Biochemist: What are the two sequences?

Structural biologist: The target is an EF hand family protein from Parabasalia, or possibly one domain of it: MSTLPESKLKKFKQRFEELDINGTGSLTRETVAQILEEEGNELERLMVIILFEKYDSNKDQLIQLDEYLNFCTEMYQLSDKEILRKIFDFCDKDHNEKLDLNEVVMLGRQMGKNVTESDASATIRALDANHDNTIDFEEFCAIIN

The starting design is a 63-residue minibinder: NDFENLEGMSRADLEAVFIIAVIAYVVGSFRAEREGDEELAERVRRRFLRRKRRIERALRALQ

In silico complex, binder last:
Amino acid sequence: MSTLPESKLKKFKQRFEELDINGTGSLTRETVAQILEEEGNELERLMVIILFEKYDSNKDQLIQLDEYLNFCTEMYQLSDKEILRKIFDFCDKDHNEKLDLNEVVMLGRQMGKNVTESDASATIRALDANHDNTIDFEEFCAIIN
Amino acid sequence: NDFENLEGMSRADLEAVFIIAVIAYVVGSFRAEREGDEELAERVRRRFLRRKRRIERALRALQ
Repeated sequence: MSTLPESKLKKFKQRFEELDINGTGSLTRETVAQILEEEGNELERLMVIILFEKYDSNKDQLIQLDEYLNFCTEMYQLSDKEILRKIFDFCDKDHNEKLDLNEVVMLGRQMGKNVTESDASATIRALDANHDNTIDFEEFCAIIN
Repeated sequence: NDFENLEGMSRADLEAVFIIAVIAYVVGSFRAEREGDEELAERVRRRFLRRKRRIERALRALQ
């Protein structure tokens, strides 16, 4: 069982309750996305994308409190580089240790950006220190200060 | 890198810089939570907002 300080557990539970505006005990992707957009909360928008992709089994688009708390507990325990690894691996769906054009497009679409294939190619070039139209994990870490 | 000089970047490049900024915000925010460091949390948030404003300014300059 993961160990969270009681104060952190209480904080995460309170945030879940704020996002669960219908009081159903479950978060919906659409409702949470709308709340975060209205708040201008880009940080949680990225985290919620990962949360729903990892814990939304079978297309019901629901996350219960225990799933939310497990996610928060995992992220709380990770080092900076481990969090970067988790984000990189989330995007690297082929598991080839490279982020390519399609993976960048998918991330942008999930964050609500209107990213085209042409725009995605330019995005990769901005990140790609090796000029091979992909970025590896070490390049990814170096770009994030 | 606080994105102090974004002149000459395309819209696509600026959107990539924004994605980088959001990821840094996530990493820094969890670090602040792990360390119980409220000053770090505020610095991380302020850095992101500063970067966001600079990106928005650069986008307006493309018009």

Biochemist: And the site?

Structural biologist: The binder's first helix lies along a largely hydrophobic surface that includes the target's Leu43, Met47, Ile83, Leu107, Phe140 and Ile144. Charged target residues such as Lys8, Glu42, Asp80 and Asp119 border it. The structures, and all verdicts on binding, are computed rather than measured. Each variant is made from the best design so far, the reference, and every change is to the binder.

Biochemist: Any binding benefit from Ile20→Phe?

Structural biologist: Yes, a predicted benefit. In the first helix, Ile20 touches the target's Leu127 and Ile143. Phenylalanine keeps Ile143 and trades Leu127 for Val104, Phe140 and Ile144. The broad ring probably fills this hydrophobic patch better, although binder Phe18 loses touch with target Lys113. This becomes the reference.

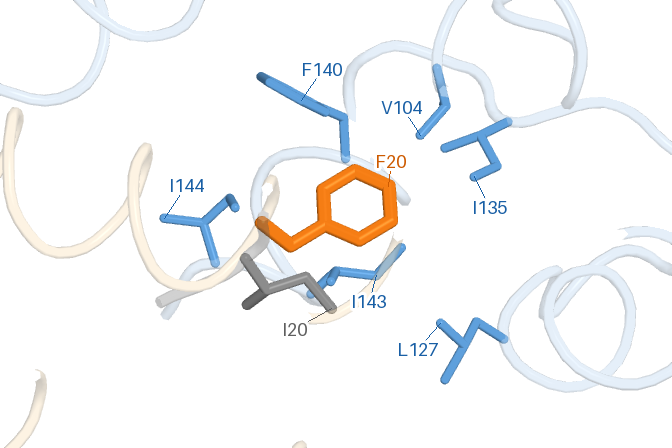
Ile20→Phe near Val104, Phe140, Ile143 and Ile144, with the old side chain gray, the new one orange and target residues blue. Each close-up shows one of several predicted models, with close polar atoms joined by dashes; a bond that most other predictions lack is treated as absent in the text.

Biochemist: What does Val27→His + Arg34→Tyr do to affinity?

Structural biologist: It sharply reduces predicted affinity, and no reliable pose emerges. Val27 sits against the target's Asp80, Ile83 and Leu84, while Arg34 forms a salt bridge with Asp80 and a hydrogen bond to the Leu78 backbone. Histidine may be too large and polar, and tyrosine lacks the charge. Either could be responsible.

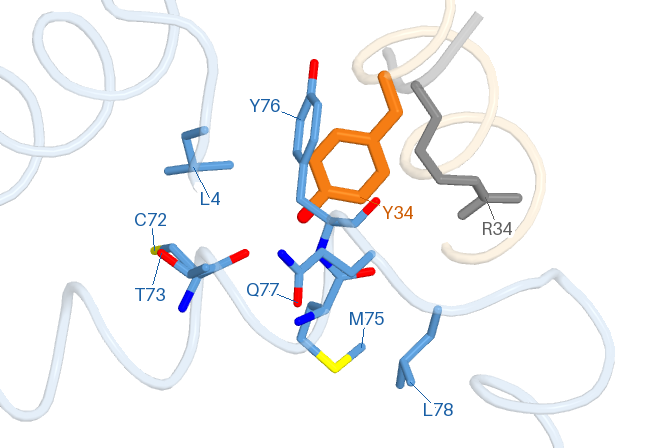
Arg34→Tyr, overlaid on the earlier pose, near target Met75, Tyr76 and Leu78.

Biochemist: Is the binder improved by Met9→Arg + Phe48→Met?

Structural biologist: It appears not; predicted binding is about the same. Loop position 9 has no stable target contact with either side chain. In the second helix, Phe48 rests on target Glu42, which methionine only grazes, and binder Ile19 loses target Leu107. These losses seem tolerable, but the reference stays.

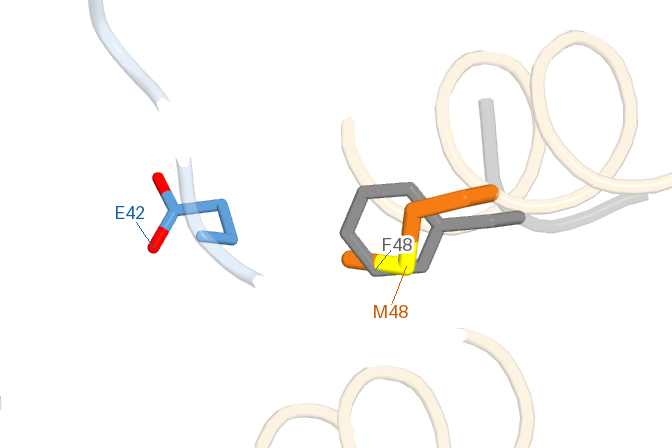
Phe48→Met beside target Glu42.

Biochemist: How does Ile19→Arg + Glu33→Ser compare with the reference?

Structural biologist: It falls far short in predicted affinity, with no dependable placement. Ile19 lies against the target's Leu107 and Gly108, where arginine would plausibly bury a charge. Serine also cannot make Glu33's salt bridges to target Lys8 and Lys11. The two effects can't be separated.

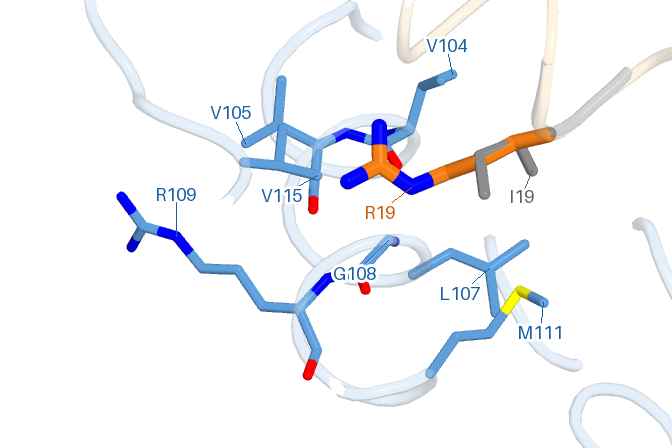
Ile19→Arg, overlaid on the earlier pose, near target Val104, Leu107, Gly108 and Met111.

Biochemist: Does the Ala12→Gln + Arg31→Ala variant lose affinity?

Structural biologist: Yes, much of its predicted affinity is lost, and the binder shifts. Ala12 touches target Asp119, whereas glutamine hydrogen-bonds to Asn102 and meets Ala129 and His131. Alanine at 31 gives up the salt bridge to target Asp80. New contacts form, but binder Ile19, Phe20 and Val22 each lose a partner, so the shift looks like a poor exchange.

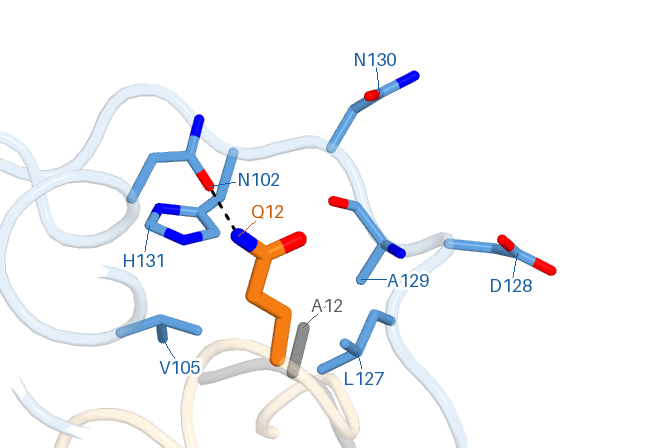
Ala12→Gln, with the old binder overlaid on the new pose, near target Asn102, Ala129 and His131.

Biochemist: Any binding benefit from Ala12→Ser + Glu33→Lys?

Structural biologist: None. It's a severe predicted liability, leaving the pose uncertain. Serine adds only a hydroxyl near target Asp119. Lysine puts a positive charge where Glu33 pairs with the target's Lys8 and Lys11, so repulsion is the likelier explanation, though it isn't tested alone.

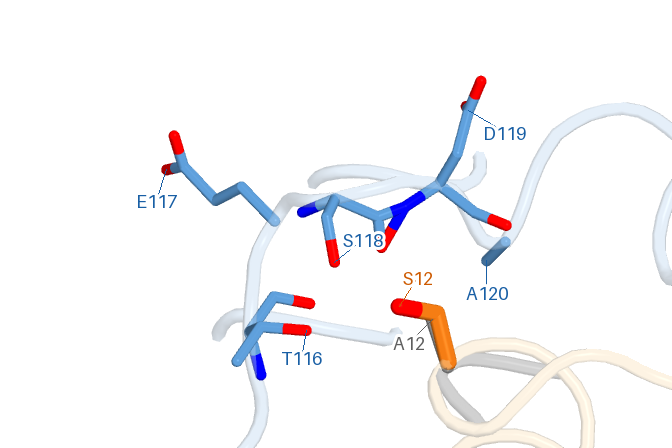
Ala12→Ser, overlaid on the earlier pose, near target Ser118, Asp119 and Ala120.

Biochemist: What does Phe30→Trp + Glu33→Leu do to affinity?

Structural biologist: It raises predicted affinity. Tryptophan keeps Phe30's contacts with the target's Met75, Tyr76 and Ile83, gives up Met47, and reaches Phe12 and Cys72. Leucine forfeits Glu33's salt bridges but nestles against target Lys8, Phe12 and Tyr76. Binder Ser29 also gains target Leu43. Sitting a helical turn apart, the new side chains probably form one hydrophobic patch that repays the lost charge pairing. Both carry forward in the new reference.

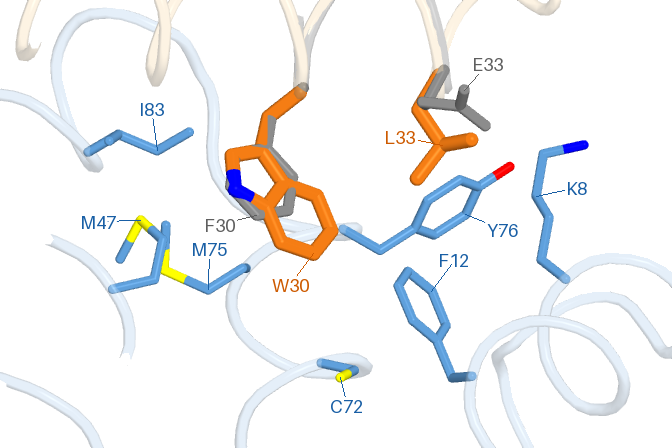
Phe30→Trp + Glu33→Leu among target Lys8, Phe12, Cys72, Met75 and Tyr76.

Biochemist: Is the binder improved by Ala12→Glu + Arg31→Gln?

Structural biologist: It appears not; predicted binding worsens greatly, without a credible pose. Ala12 now just brushes target Val105, and glutamate would add bulk and charge there. Neutral glutamine cannot reproduce Arg31's salt bridge to target Asp80. Both may contribute.

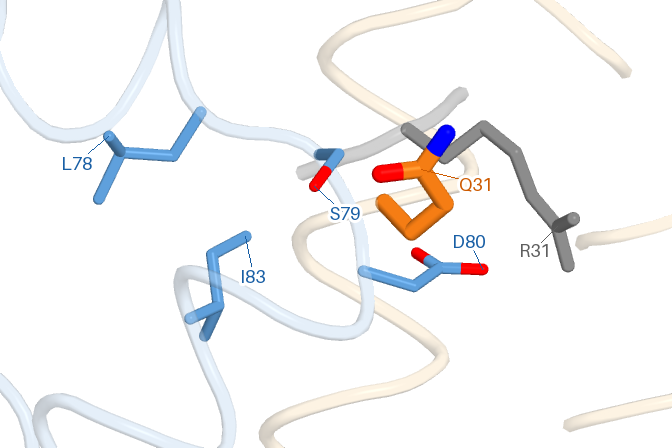
Arg31→Gln near target Ser79, Asp80 and Ile83.

Biochemist: How does Val27→Leu + Ser29→Met compare with the reference?

Structural biologist: Its predicted affinity is far lower, and its position is unresolved. Val27 fits against the target's Asp80, Ile83 and Leu84, and Ser29 against Leu43. Both replacements are hydrophobic but longer, so crowding is my guess. That would also fit the earlier histidine at 27.

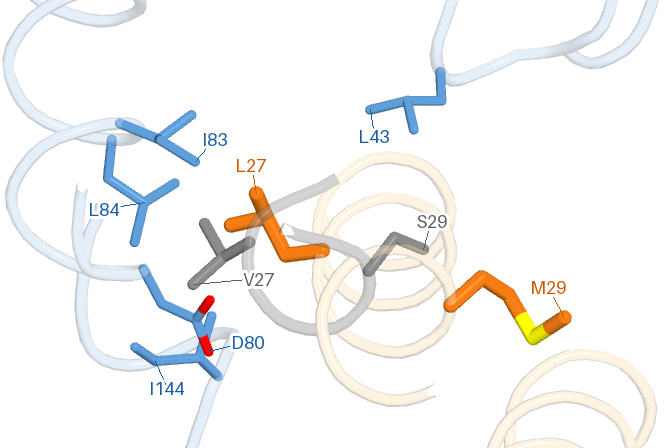
Val27→Leu + Ser29→Met near target Leu43, Asp80, Ile83 and Leu84.

Biochemist: Does the Ala24→Glu variant lose affinity?

Structural biologist: Yes, the predicted loss is large, and no convincing complex forms. Ala24 makes only glancing contact with target Ile144, yet this change alone is enough. I infer that a larger, charged side chain cannot be accommodated beside that hydrophobic surface. A light contact doesn't mean a position is free to vary.

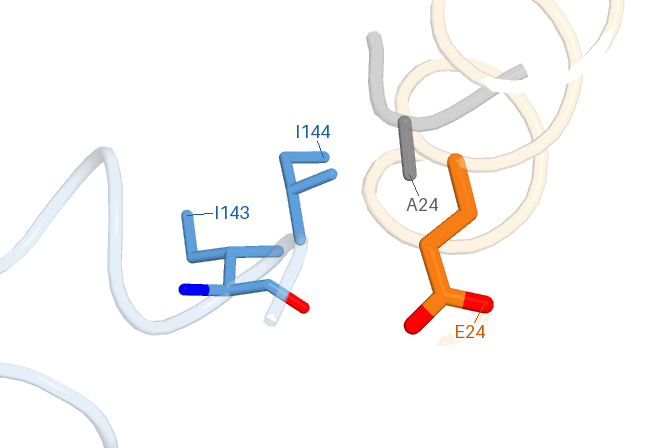
Ala24→Glu beside target Ile143 and Ile144.

Biochemist: Any binding benefit from Ala16→Tyr + Phe48→Lys?

Structural biologist: None. It's a major liability in the prediction, which finds no trustworthy pose. Ala16 skims the target's Leu101, Val104 and Val105, where a rigid ring with a hydroxyl may not fit. Lysine replaces Phe48 against target Glu42, a pairing that looks reasonable by charge. That makes me suspect the tyrosine, without proof.

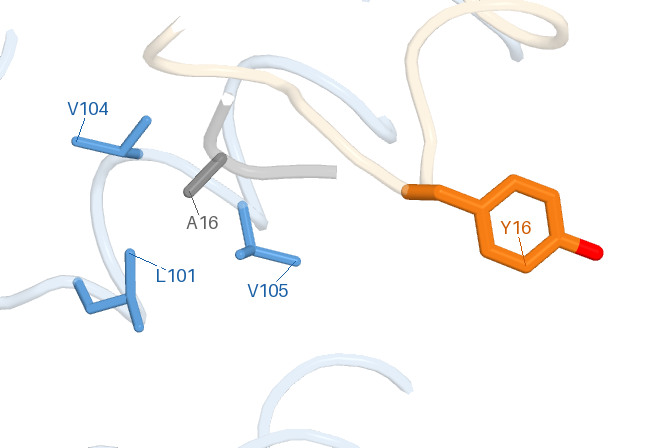
Ala16→Tyr, overlaid on the earlier pose, near target Leu101, Val104 and Val105.

Biochemist: What does Ile23→Ala + Arg31→Met do to affinity?

Structural biologist: It reduces computed affinity steeply, and the binder has no clear placement. Ile23 sits among the target's Ile87, Phe140 and Ile144, where alanine would probably leave a cavity. Methionine retains much of Arg31's length but has no charge to offer target Asp80.

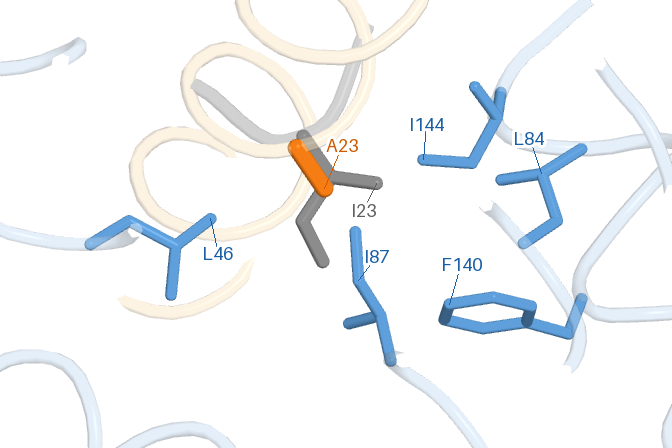
Ile23→Ala, overlaid on the earlier pose, near target Ile87, Phe140 and Ile144.

Biochemist: Is the binder improved by Glu15→Ile + Ala16→Met?

Structural biologist: It appears so; predicted binding strengthens. Isoleucine gives up Glu15's salt bridge to target Arg109, keeps Val105, and adds Val115 and Asp119. Methionine extends to the target's Leu101, Ile124 and Leu127, perhaps bending into space that tyrosine cannot use.

Elsewhere, binder Asn1 gains backbone hydrogen bonds with target Ile143 and Asn145, and binder Met9 meets target Ala126, while Ser29 loses its contact. Extra hydrophobic burial is a plausible cause, though neither change can be credited alone. This is the new reference.

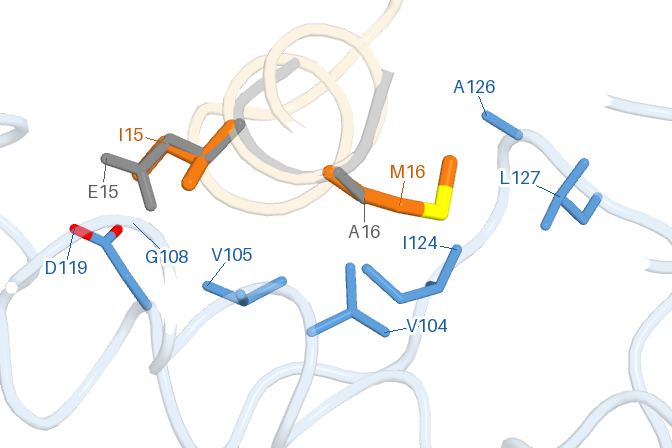
Glu15→Ile + Ala16→Met near target Val105, Asp119, Ile124 and Leu127.

Biochemist: How does Phe18→Leu + Trp30→Ile compare with the reference?

Structural biologist: It falls well short in predicted affinity, and the pose moves. Phe18 lies against the target's Glu42 and Lys113, while leucine holds no lasting contact. Isoleucine at 30 keeps target Met75 and Ile83 but loses Phe12, Cys72 and Tyr76. The recent Asn1 and Met9 contacts go too. The smaller side chains apparently lack the rings' reach.

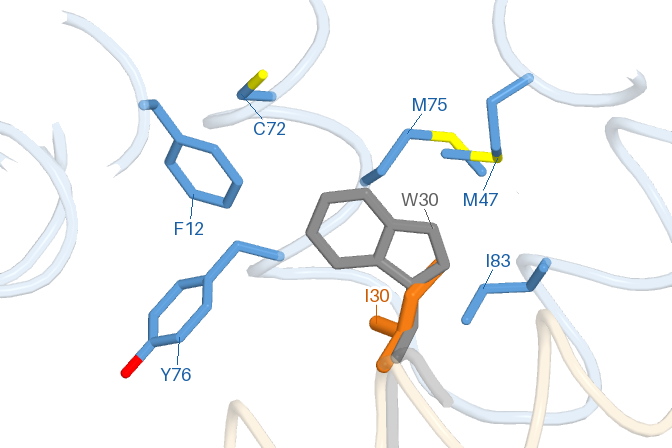
Trp30→Ile among target Phe12, Cys72, Met75, Tyr76 and Ile83.

Biochemist: Does the Tyr25→Phe + Arg31→Phe variant lose affinity?

Structural biologist: Yes, heavily in the prediction, with no well-defined pose. Tyr25 leans on target Leu43, and phenylalanine removes only its hydroxyl. At 31, a nonpolar ring replaces the charge facing target Asp80, which seems the more damaging change.

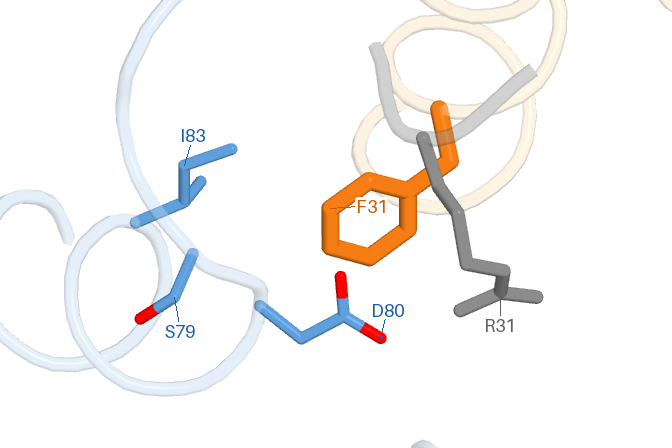
Arg31→Phe near target Ser79, Asp80 and Ile83.

Biochemist: Any binding benefit from Ile15→Val + Arg31→Leu?

Structural biologist: None. Predicted binding is far weaker, and the placement is unreliable. Valine shortens a side chain touching the target's Val105, Val115 and Asp119, while leucine removes the Asp80 salt bridge. Losing Arg31 has accompanied a large drop each time, which implicates it, though always alongside another change.

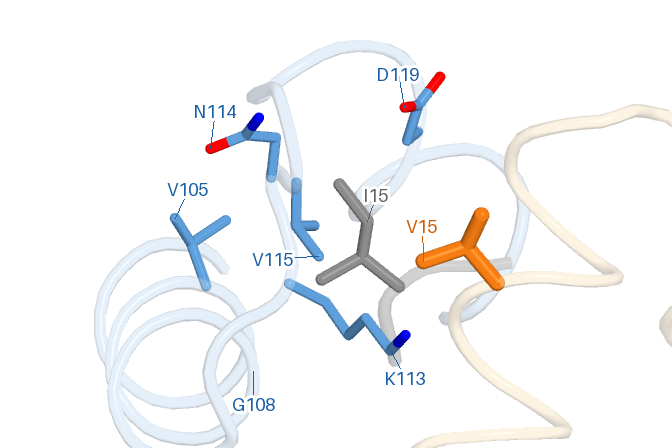
Ile15→Val near target Val105, Val115 and Asp119.

Biochemist: What does Tyr25→Trp + Arg34→Ile do to affinity?

Structural biologist: It greatly reduces expected affinity, and no secure pose is found. Tryptophan adds bulk against target Leu43. Isoleucine's side chain can supply neither Arg34's hydrogen bond to the target's Leu78 backbone nor its salt bridge to Asp80. The earlier tyrosine at 34 also lacks the charge, so that may be the shared problem.

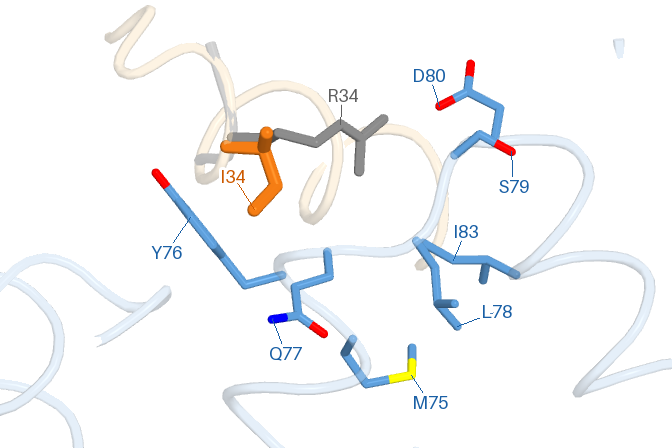
Arg34→Ile, overlaid on the earlier pose, near target Tyr76, Leu78, Ser79 and Asp80.

Biochemist: Is the binder improved by Ala12→Leu + Ala24→Pro?

Structural biologist: It appears not; modelled binding worsens substantially. Leucine keeps Ala12's contact with target Asp119 and adds Leu101, Val105 and Ala122, while proline sits more closely against target Ile144. However, binder Asn1 loses its backbone hydrogen bonds and binder Phe3 leaves target Ile143. The contacts alone don't explain so large a drop; proline may strain the helix.

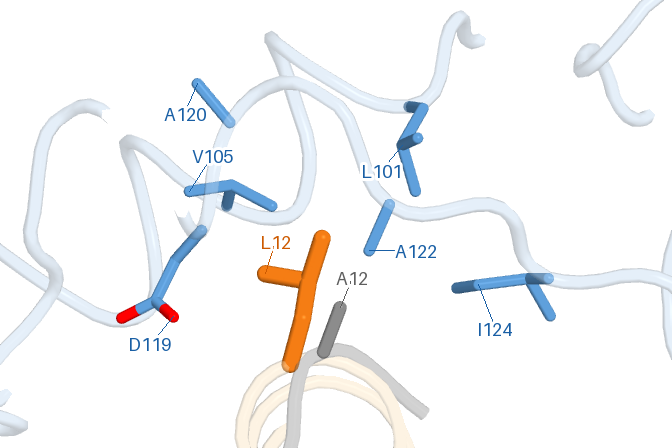
Ala12→Leu near target Leu101, Val105, Asp119 and Ala122.

Biochemist: Which design is best overall?

Structural biologist: The one carrying Glu15→Ile + Ala16→Met + Ile20→Phe + Phe30→Trp + Glu33→Leu. It is predicted to bind far better than the start, with a confidently modelled interface: NDFENLEGMSRADLIMVFIFAVIAYVVGSWRALREGDEELAERVRRRFLRRKRRIERALRALQ

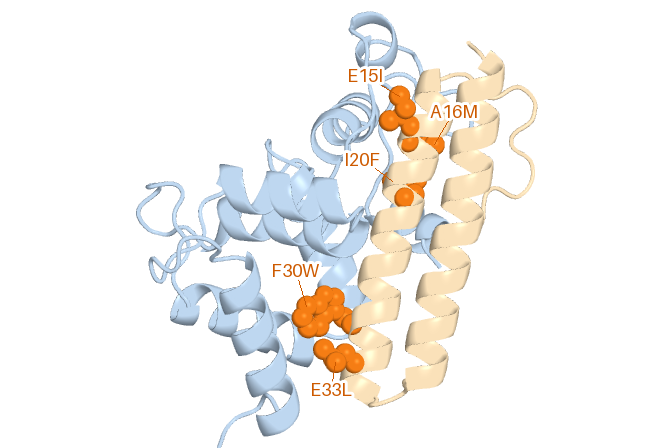
The final complex, with the target pale blue, the binder pale orange and side chains that differ from the start as orange spheres.

Biochemist: What does this target want from a binder?

Structural biologist: The predictions favor a long hydrophobic face on the binder's first helix. At one end, Ile15 and flexible Met16 cover the target's Val105, Leu101 and Leu127. In the middle, aliphatic Ile19, Val22, Ile23 and Val26 pack alongside aromatic Phe18 and Phe20, the latter being the only gain traced to a single change. At the other end, Trp30 and Leu33 meet the target's Phe12 and Tyr76.

They also favor keeping Arg31 and Arg34 opposite target Asp80, and small side chains at binder positions 12, 24 and 27. They argue against glutamate at 24 and, less certainly because those changes come in pairs, against a charge at 19, lysine at 33, tyrosine at 16, smaller residues at 23 or 30, and proline within the helix.